Scientist: The surface to cover belongs to a Rieske domain-containing protein from Telmatospirillum. It is a patch of loops and strands, rich in charge, with a few greasy side chains and some exposed backbone. The binder is a 76-residue minibinder, and helices 2, 3 and 4 and the loop between the first two of these do the covering. Here are the two chains.
Target: MEEEGWLAVEHVRSHLVRGEQRWTGQVVPPGGNAIDILILALRSGLLAVRNRCPHRDVALLLGRLDETAGILECPSHGWELPLAGTELRGAPVIERDGKFFMGPHAFAG
Starting binder: SALLRRILANPPADQNALVVIVAEHFNYPSLSQIYDLYKSGKISRREYRRLKREYRRLRRAERRFWRRVERILFGQ

Here is the predicted structure of the unmutated complex.
Amino acid sequence: MEEEGWLAVEHVRSHLVRGEQRWTGQVVPPGGNAIDILILALRSGLLAVRNRCPHRDVALLLGRLDETAGILECPSHGWELPLAGTELRGAPVIERDGKFFMGPHAFAG
Amino acid sequence: SALLRRILANPPADQNALVVIVAEHFNYPSLSQIYDLYKSGKISRREYRRLKREYRRLRRAERRFWRRVERILFGQ
Repeated sequence: MEEEGWLAVEHVRSHLVRGEQRWTGQVVPPGGNAIDILILALRSGLLAVRNRCPHRDVALLLGRLDETAGILECPSHGWELPLAGTELRGAPVIERDGKFFMGPHAFAG
Repeated sequence: SALLRRILANPPADQNALVVIVAEHFNYPSLSQIYDLYKSGKISRREYRRLKREYRRLRRAERRFWRRVERILFGQ
């Protein structure tokens, strides 16, 4: 990735969750540990969030998405997590030649 | 229910494994899928409203099941 602060997403796996395209993968910030991320295919573009519920140690991959309301639900207890809220702090993602790159926003170390 | 008995007979290793089992069982269409059908003209406004009502009913059933499983496995 040629822009500064963008992180290549490693170990990308594609998932079709209730007909919605999603991906899981990892980013490794400079000097930091790997972070599991979830990539959502929104009408506005690709968005990465940490693939973990902030309230429980549960992955968000299978969470129900209400894109109109901008809400991702924790799949365990149904906690509503605003995509633009401070708990998820999503970062933009771009795809180039079948590879994903996450912007420097929320997870930059 | 049959799903609950199966879970209790062979408990999943962790909450993430349980999430997968429950999600596979409660595999009803997403709001995004229902909306896309309506916006593309494949279903009427009346059918769109009906599908949203069914979505809410199924989501309530799924949440009731989760509460029961959590009480039995985690909350006593």
How far can the answers be trusted?

Colleague: The structures are computed, and every effect on binding comes from a structure prediction model's scoring of the interface; none is measured. In the starting model, binder V19 and V20 cover target L62, while R59, E62 and E70 form salt bridges with target E73, R64 and R56.

Scientist: The first mutant combines Q15L in helix 2, Y28A in the loop after it and R59I in helix 4. What happens?

Colleague: Together they are expected to hurt badly, so the start remains the best design so far. Q15 packs on target V58, Y28 stacks its bulk against R64 and hydrogen-bonds to it, and R59 pairs with E73. The mutant has no reliably placed interface, so its new contacts can't be read. A likely reason is that A and I can't replace the polar contacts of Y and R.

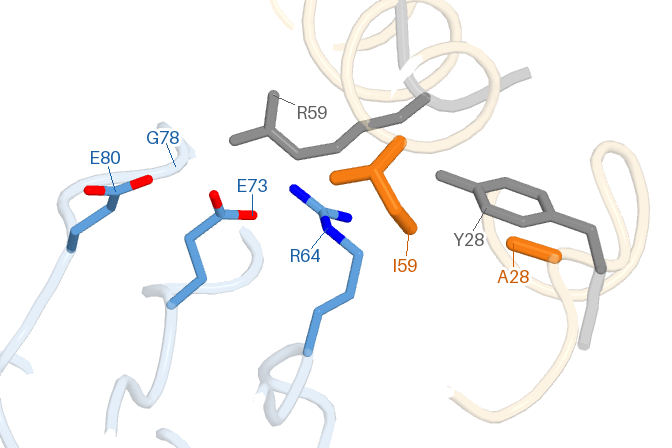
Close-up of R59I and Y28A, old side chains gray and new ones orange, with target residues R64, E73, G78 and E80 in blue. Throughout, dashed lines are the polar contacts of just the one model drawn; only those that persist from model to model count as bonds in the text.

Scientist: Next, from the same start, N16D in helix 2 with Q33I in helix 3?

Colleague: A large loss is predicted; this pair is expected to hurt. The N16 side chain hydrogen-bonds to the backbone of target A59, and Q33 does the same to the backbone of R18. The model can't place the mutant with confidence. Perhaps the charge of D suits a spot where neutral N fits less well, but the mutant doesn't separate the two mutations.

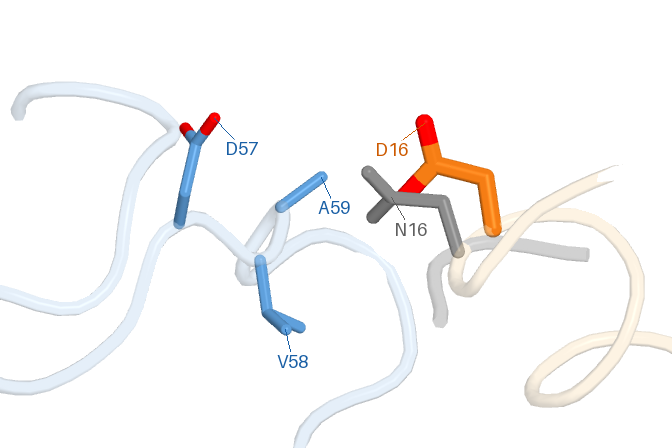
Close-up of N16D, laid onto the earlier design's pose, with target residues D57, V58 and A59.

Scientist: What about V20R and I21M in helix 2, plus S30D in the loop?

Colleague: Also expected to hurt, and by a wide margin. V20 packs on target L62, I21 has no steady contact, and S30 hydrogen-bonds to E20. Again the predicted interface is too uncertain to read. One plausible cause is charge: D30 would sit near the target's E20, and like charges repel.

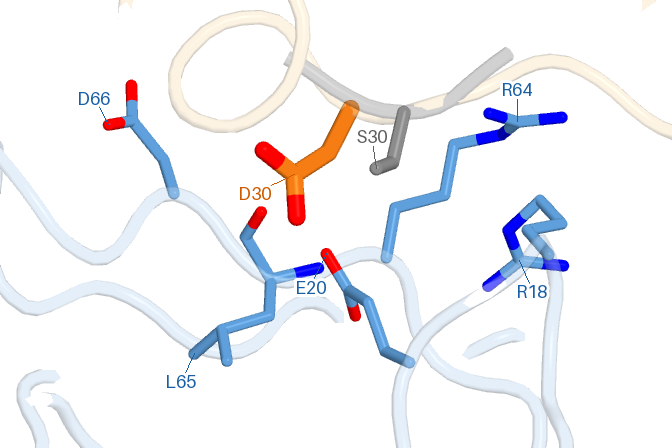
Close-up of S30D, laid onto the earlier design's pose, with target residues R18, E20, R64, L65 and D66.

Scientist: Then two larger aromatics: Y28W in the loop and S32Y at the start of helix 3?

Colleague: The prediction drops sharply, so this mutant is expected to hurt too. Y28 both packs on and hydrogen-bonds to target R64, while S32 only grazes E20. No trustworthy placement comes out for W28 or Y32. Size may be the trouble at 32, where a small side chain becomes a bulky one, though W28 could equally be to blame.

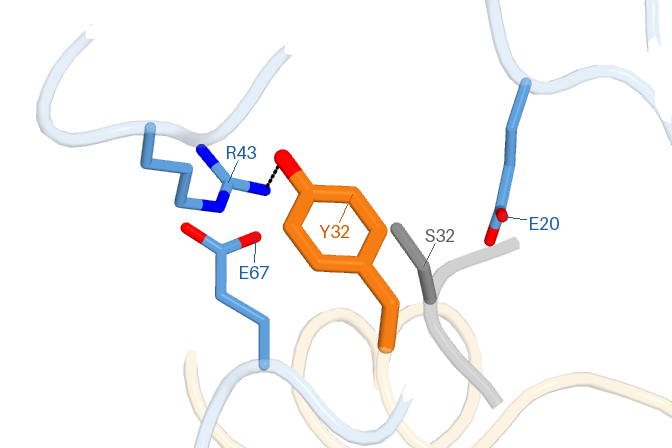
Close-up of S32Y, with target residues E20, R43 and E67.

Scientist: Still from the start: S1D at the N-terminus, Q15E in helix 2 and E70Q in helix 4?

Colleague: This mutant is expected to help, and it becomes the best design so far. E15 keeps V58 and gains a salt bridge with target R56 plus contacts with S76. Q70 gives up its own salt bridge with R56, but hydrogen-bonds to S76 and packs on H77. D1 touches nothing steadily. The inference is that the negative charge facing R56 works better from position 15, with a neutral side chain at 70. The three mutations are only tested together.

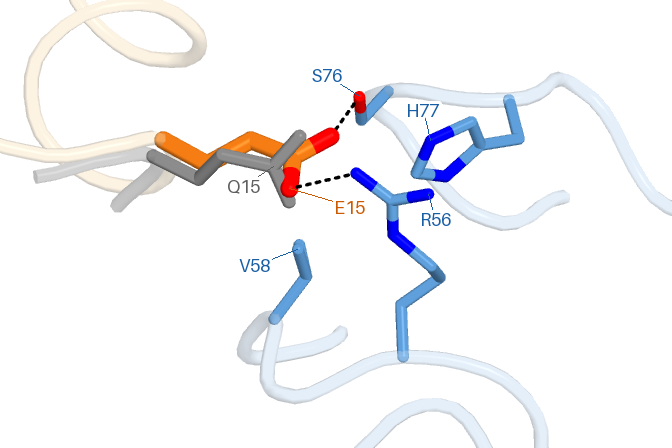
Close-up of Q15E, with target residues R56, V58, S76 and H77.

Scientist: Building on that, L31H in helix 3 and R63L in helix 4?

Colleague: It is expected to hurt, and heavily. Here the contacts can be read. H31 trades L31's packing on target D66 for a hydrogen bond, while L63 only skims H77 and G78, where R63 packed on G78. S30 loses its contacts with R18 and E20. Q33 and D36 gain polar contacts, with R18 and R43, so the contacts only partly explain so large a drop.

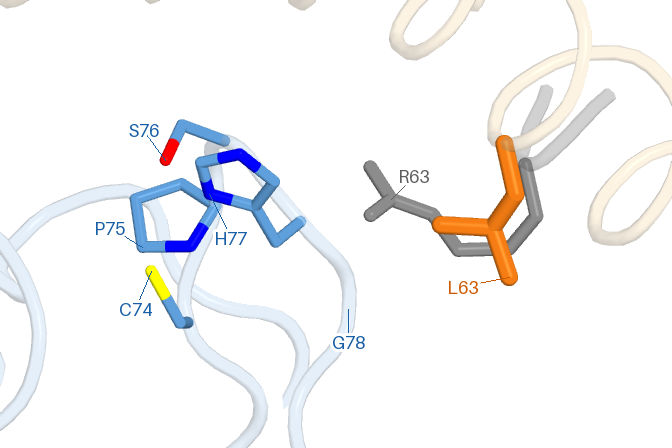
Close-up of R63L, with target residues C74, P75, S76, H77 and G78.

Scientist: And V19E with V20R in helix 2, plus Q33P in helix 3?

Colleague: A severe loss: expected to hurt. V19 packs on target L62, P75 and S76, V20 lightly touches L62, and Q33 packs on R18 and G19. None of the replacements gets a dependable position. Charged side chains probably make poor partners for L62 and P75, although P33 may contribute.

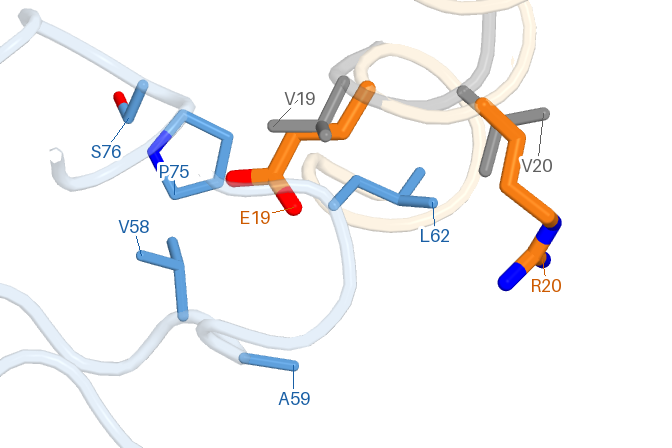
Close-up of V19E and V20R, with target residues V58, A59, L62, P75 and S76.

Scientist: How about E15D in helix 2, L31R in helix 3 and E62D in helix 4?

Colleague: Expected to hurt, again by a lot. E15 and E62 hold salt bridges with target R56 and R64, and L31 packs on D66. The model gives no firm interface for the mutant. D has the same charge as E but is shorter, so it may not reach either arginine as well; R31 can't be cleared of blame.

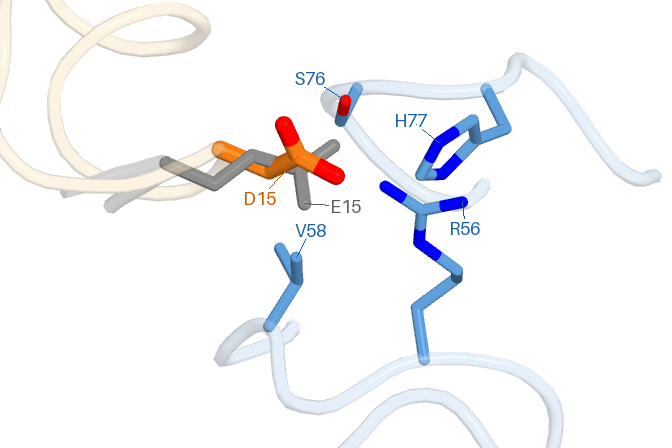
Close-up of E15D, laid onto the earlier design's pose, with target residues R56, V58, S76 and H77.

Scientist: Q33I in helix 3 returns, now with Q76E at the C-terminal end?

Colleague: This one is expected to help, so both mutations are carried forward in the best design so far. I33 still packs on target G19 but gives up R18. E76, where Q76 made only faint contact, forms a salt bridge with R56 and a hydrogen bond to H77. S32 also gains a hydrogen bond to E20. The new charge pair is the likelier source of the gain, but that is an inference, since the mutations arrive together.

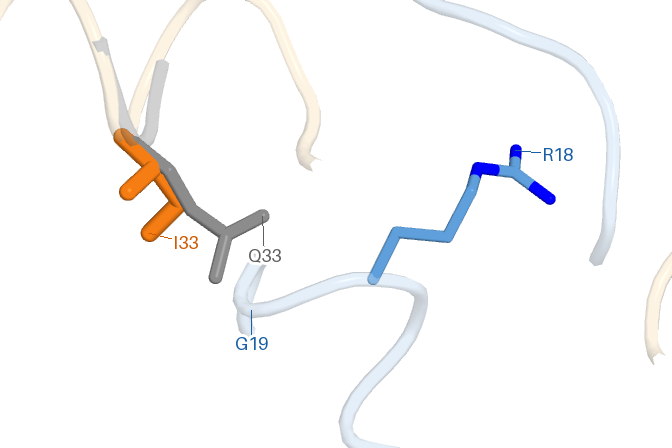
Close-up of Q33I, with target residues R18 and G19.

Scientist: From there, E15H and N16P in helix 2, with Q70I in helix 4?

Colleague: Predicted binding falls steeply; the trio is expected to hurt. It puts at risk E15's salt bridge with target R56, N16's hydrogen bond to the backbone of A59, and Q70's hydrogen bonds to S76 and H77. The modelled interface is not reliable enough to show what replaces them. Neither P nor I has a side chain that can hydrogen-bond, which may account for part of it.

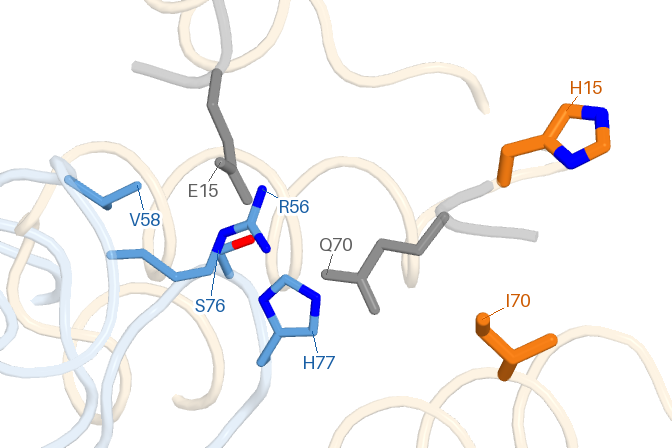
Close-up of E15H and Q70I, laid onto the earlier design's pose, with target residues R56, V58, S76 and H77.

Scientist: E15P in helix 2, L31F in helix 3 and W66Y in helix 4?

Colleague: Expected to hurt, with another large drop. P15 keeps only a light touch on target V58 and loses the salt bridge with R56. F31 rests weakly on D66 and T68. Y66 bonds to S76 but no longer to the backbone of P75, and R63 and Q70 lose contacts as well. Losing the charge at 15 fits the result, though it can't be singled out.

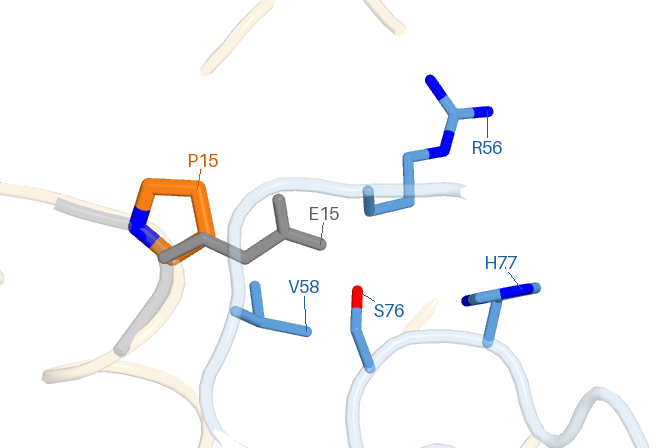
Close-up of E15P, with target residues R56, V58, S76 and H77.

Scientist: Y28R in the loop with Y55A in helix 4?

Colleague: This is expected to hurt, and the fall is large. Y28 packs on target R64 and bonds to it, while Y55 barely reaches the same residue. No confident arrangement emerges. R28 would set one positive charge against another at R64, a reasonable suspect.

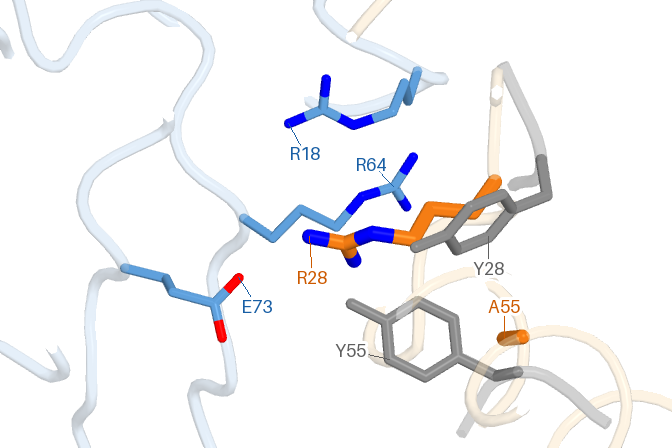
Close-up of Y28R and Y55A, laid onto the earlier design's pose, with target residues R18, R64 and E73.

Scientist: V19T in helix 2, R59F in helix 4 and E76I at the end of the chain?

Colleague: Far weaker binding is predicted, so they are expected to hurt. V19 packs on target L62, P75 and S76, R59 now has salt bridges with both E73 and E80, and E76 has one with R56. The mutant's pose is unresolved. F and I carry no charge, so those salt bridges can't form.

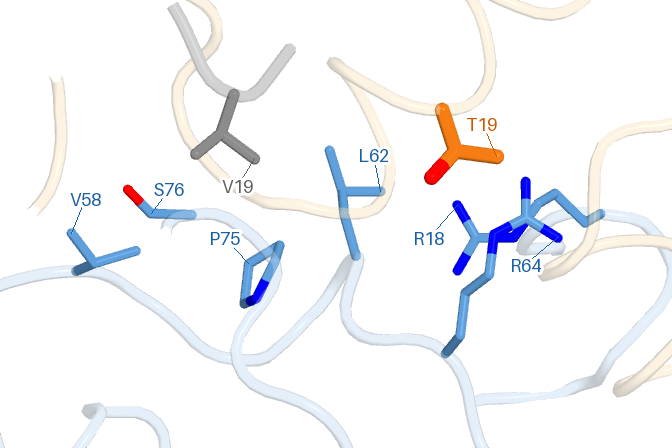
Close-up of V19T, laid onto the earlier design's pose, with target residues R18, V58, L62, R64, P75 and S76.

Scientist: R6L in helix 1, with V20R in helix 2?

Colleague: Expected to hurt, once more by a large margin. Position 6 has no steady target contact before or after, and R20 still packs on target L62. Elsewhere, S30 and R63 lose hydrogen bonds to the backbones of R18 and S76. Those losses point the right way, but the contacts don't fully explain the size of the drop.

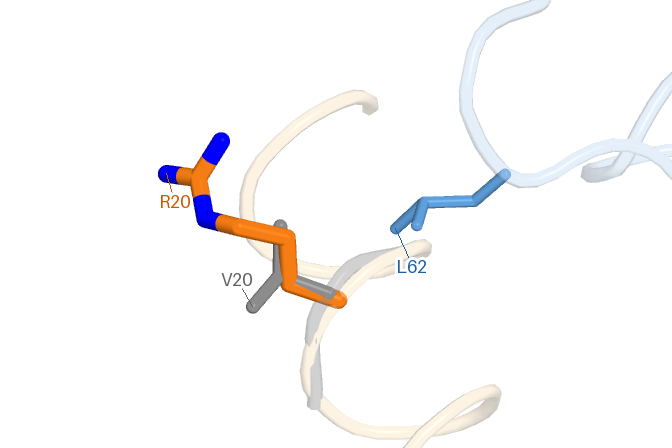
Close-up of V20R, with target residue L62.

Scientist: S30D in the loop again, now with L31D in helix 3 and R63F in helix 4?

Colleague: A big loss is predicted: expected to hurt. S30 bonds to the backbone of target R18 and packs on E20, L31 packs on D66, and R63 bonds to the backbone of S76. The mutant can't be placed with confidence. Both new acids would lie near target acids, so repulsion is a fair inference.

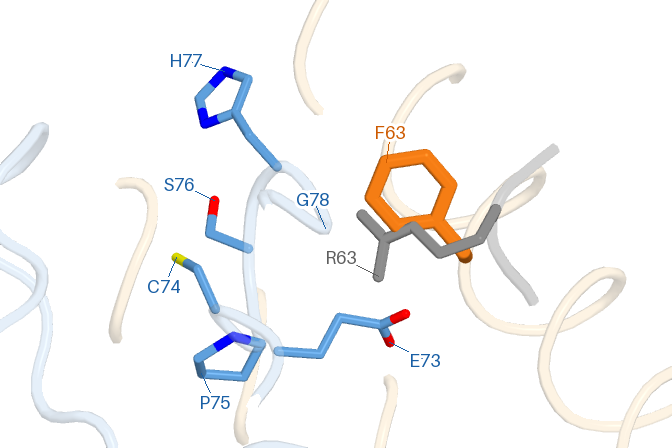
Close-up of R63F, laid onto the earlier design's pose, with target residues E73, C74, P75, S76, H77 and G78.

Scientist: And E15Q in helix 2, I33E in helix 3 and E76N at the C-terminal end?

Colleague: Expected to hurt, and badly; the best design so far stands. E15 and E76 both form salt bridges with target R56, and I33 packs on G19. The model settles on no clear interface. Q and N are neutral, so R56 would lose both of those charge partners.

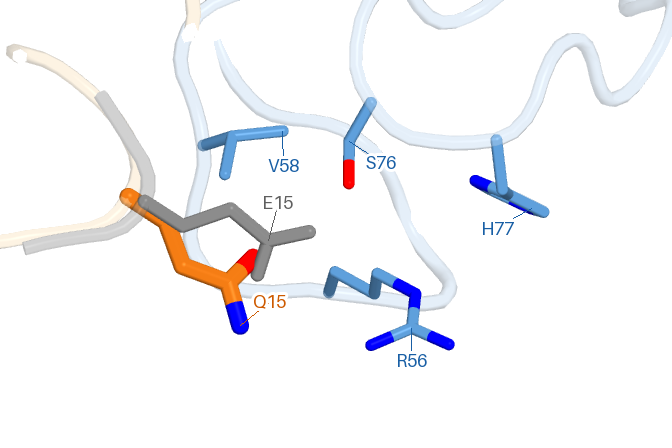
Close-up of E15Q, with target residues R56, V58, S76 and H77.

Scientist: So which design comes out on top?

Colleague: The one with S1D, Q15E, Q33I, E70Q and Q76E, which is predicted to be far better than the start.
Final binder: DALLRRILANPPADENALVVIVAEHFNYPSLSIIYDLYKSGKISRREYRRLKREYRRLRRAERRFWRRVQRILFGE

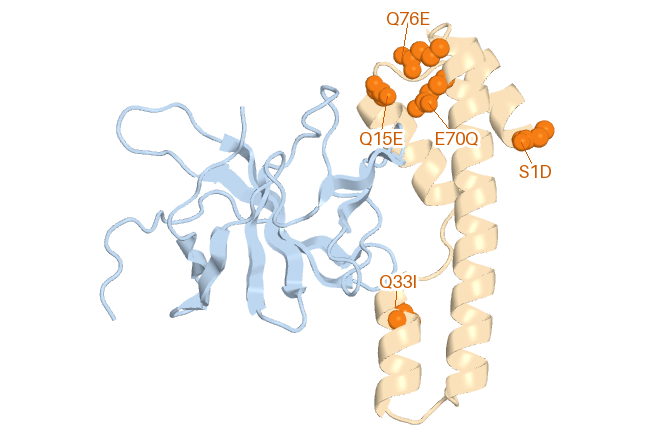
The whole final complex, target pale blue and binder pale orange, with the side chains that differ from the start as orange spheres.

Scientist: What does this target want from a binder?

Colleague: The predictions favor acids facing target R56, at binder positions 15 and 76. At 15, the mutants with L, D, H, P or Q all fare much worse, always alongside other mutations. They also favor E62 and Y28 at R64, R59 near E73 and E80, and small, greasy V19 and V20 over L62. Polar side chains suit the exposed backbone: N16 at A59, S30 at R18, R63 at S76 and W66 at P75. Q70 suits S76 and H77. Position 33 is less certain: I appears in one losing mutant and one winning one, while P and E appear only in losing ones. What to avoid is new acid near E20 or D66, positive charge at 28, and charge at 19 or 20. Since every mutant changes several residues, these are leanings to test one mutation at a time.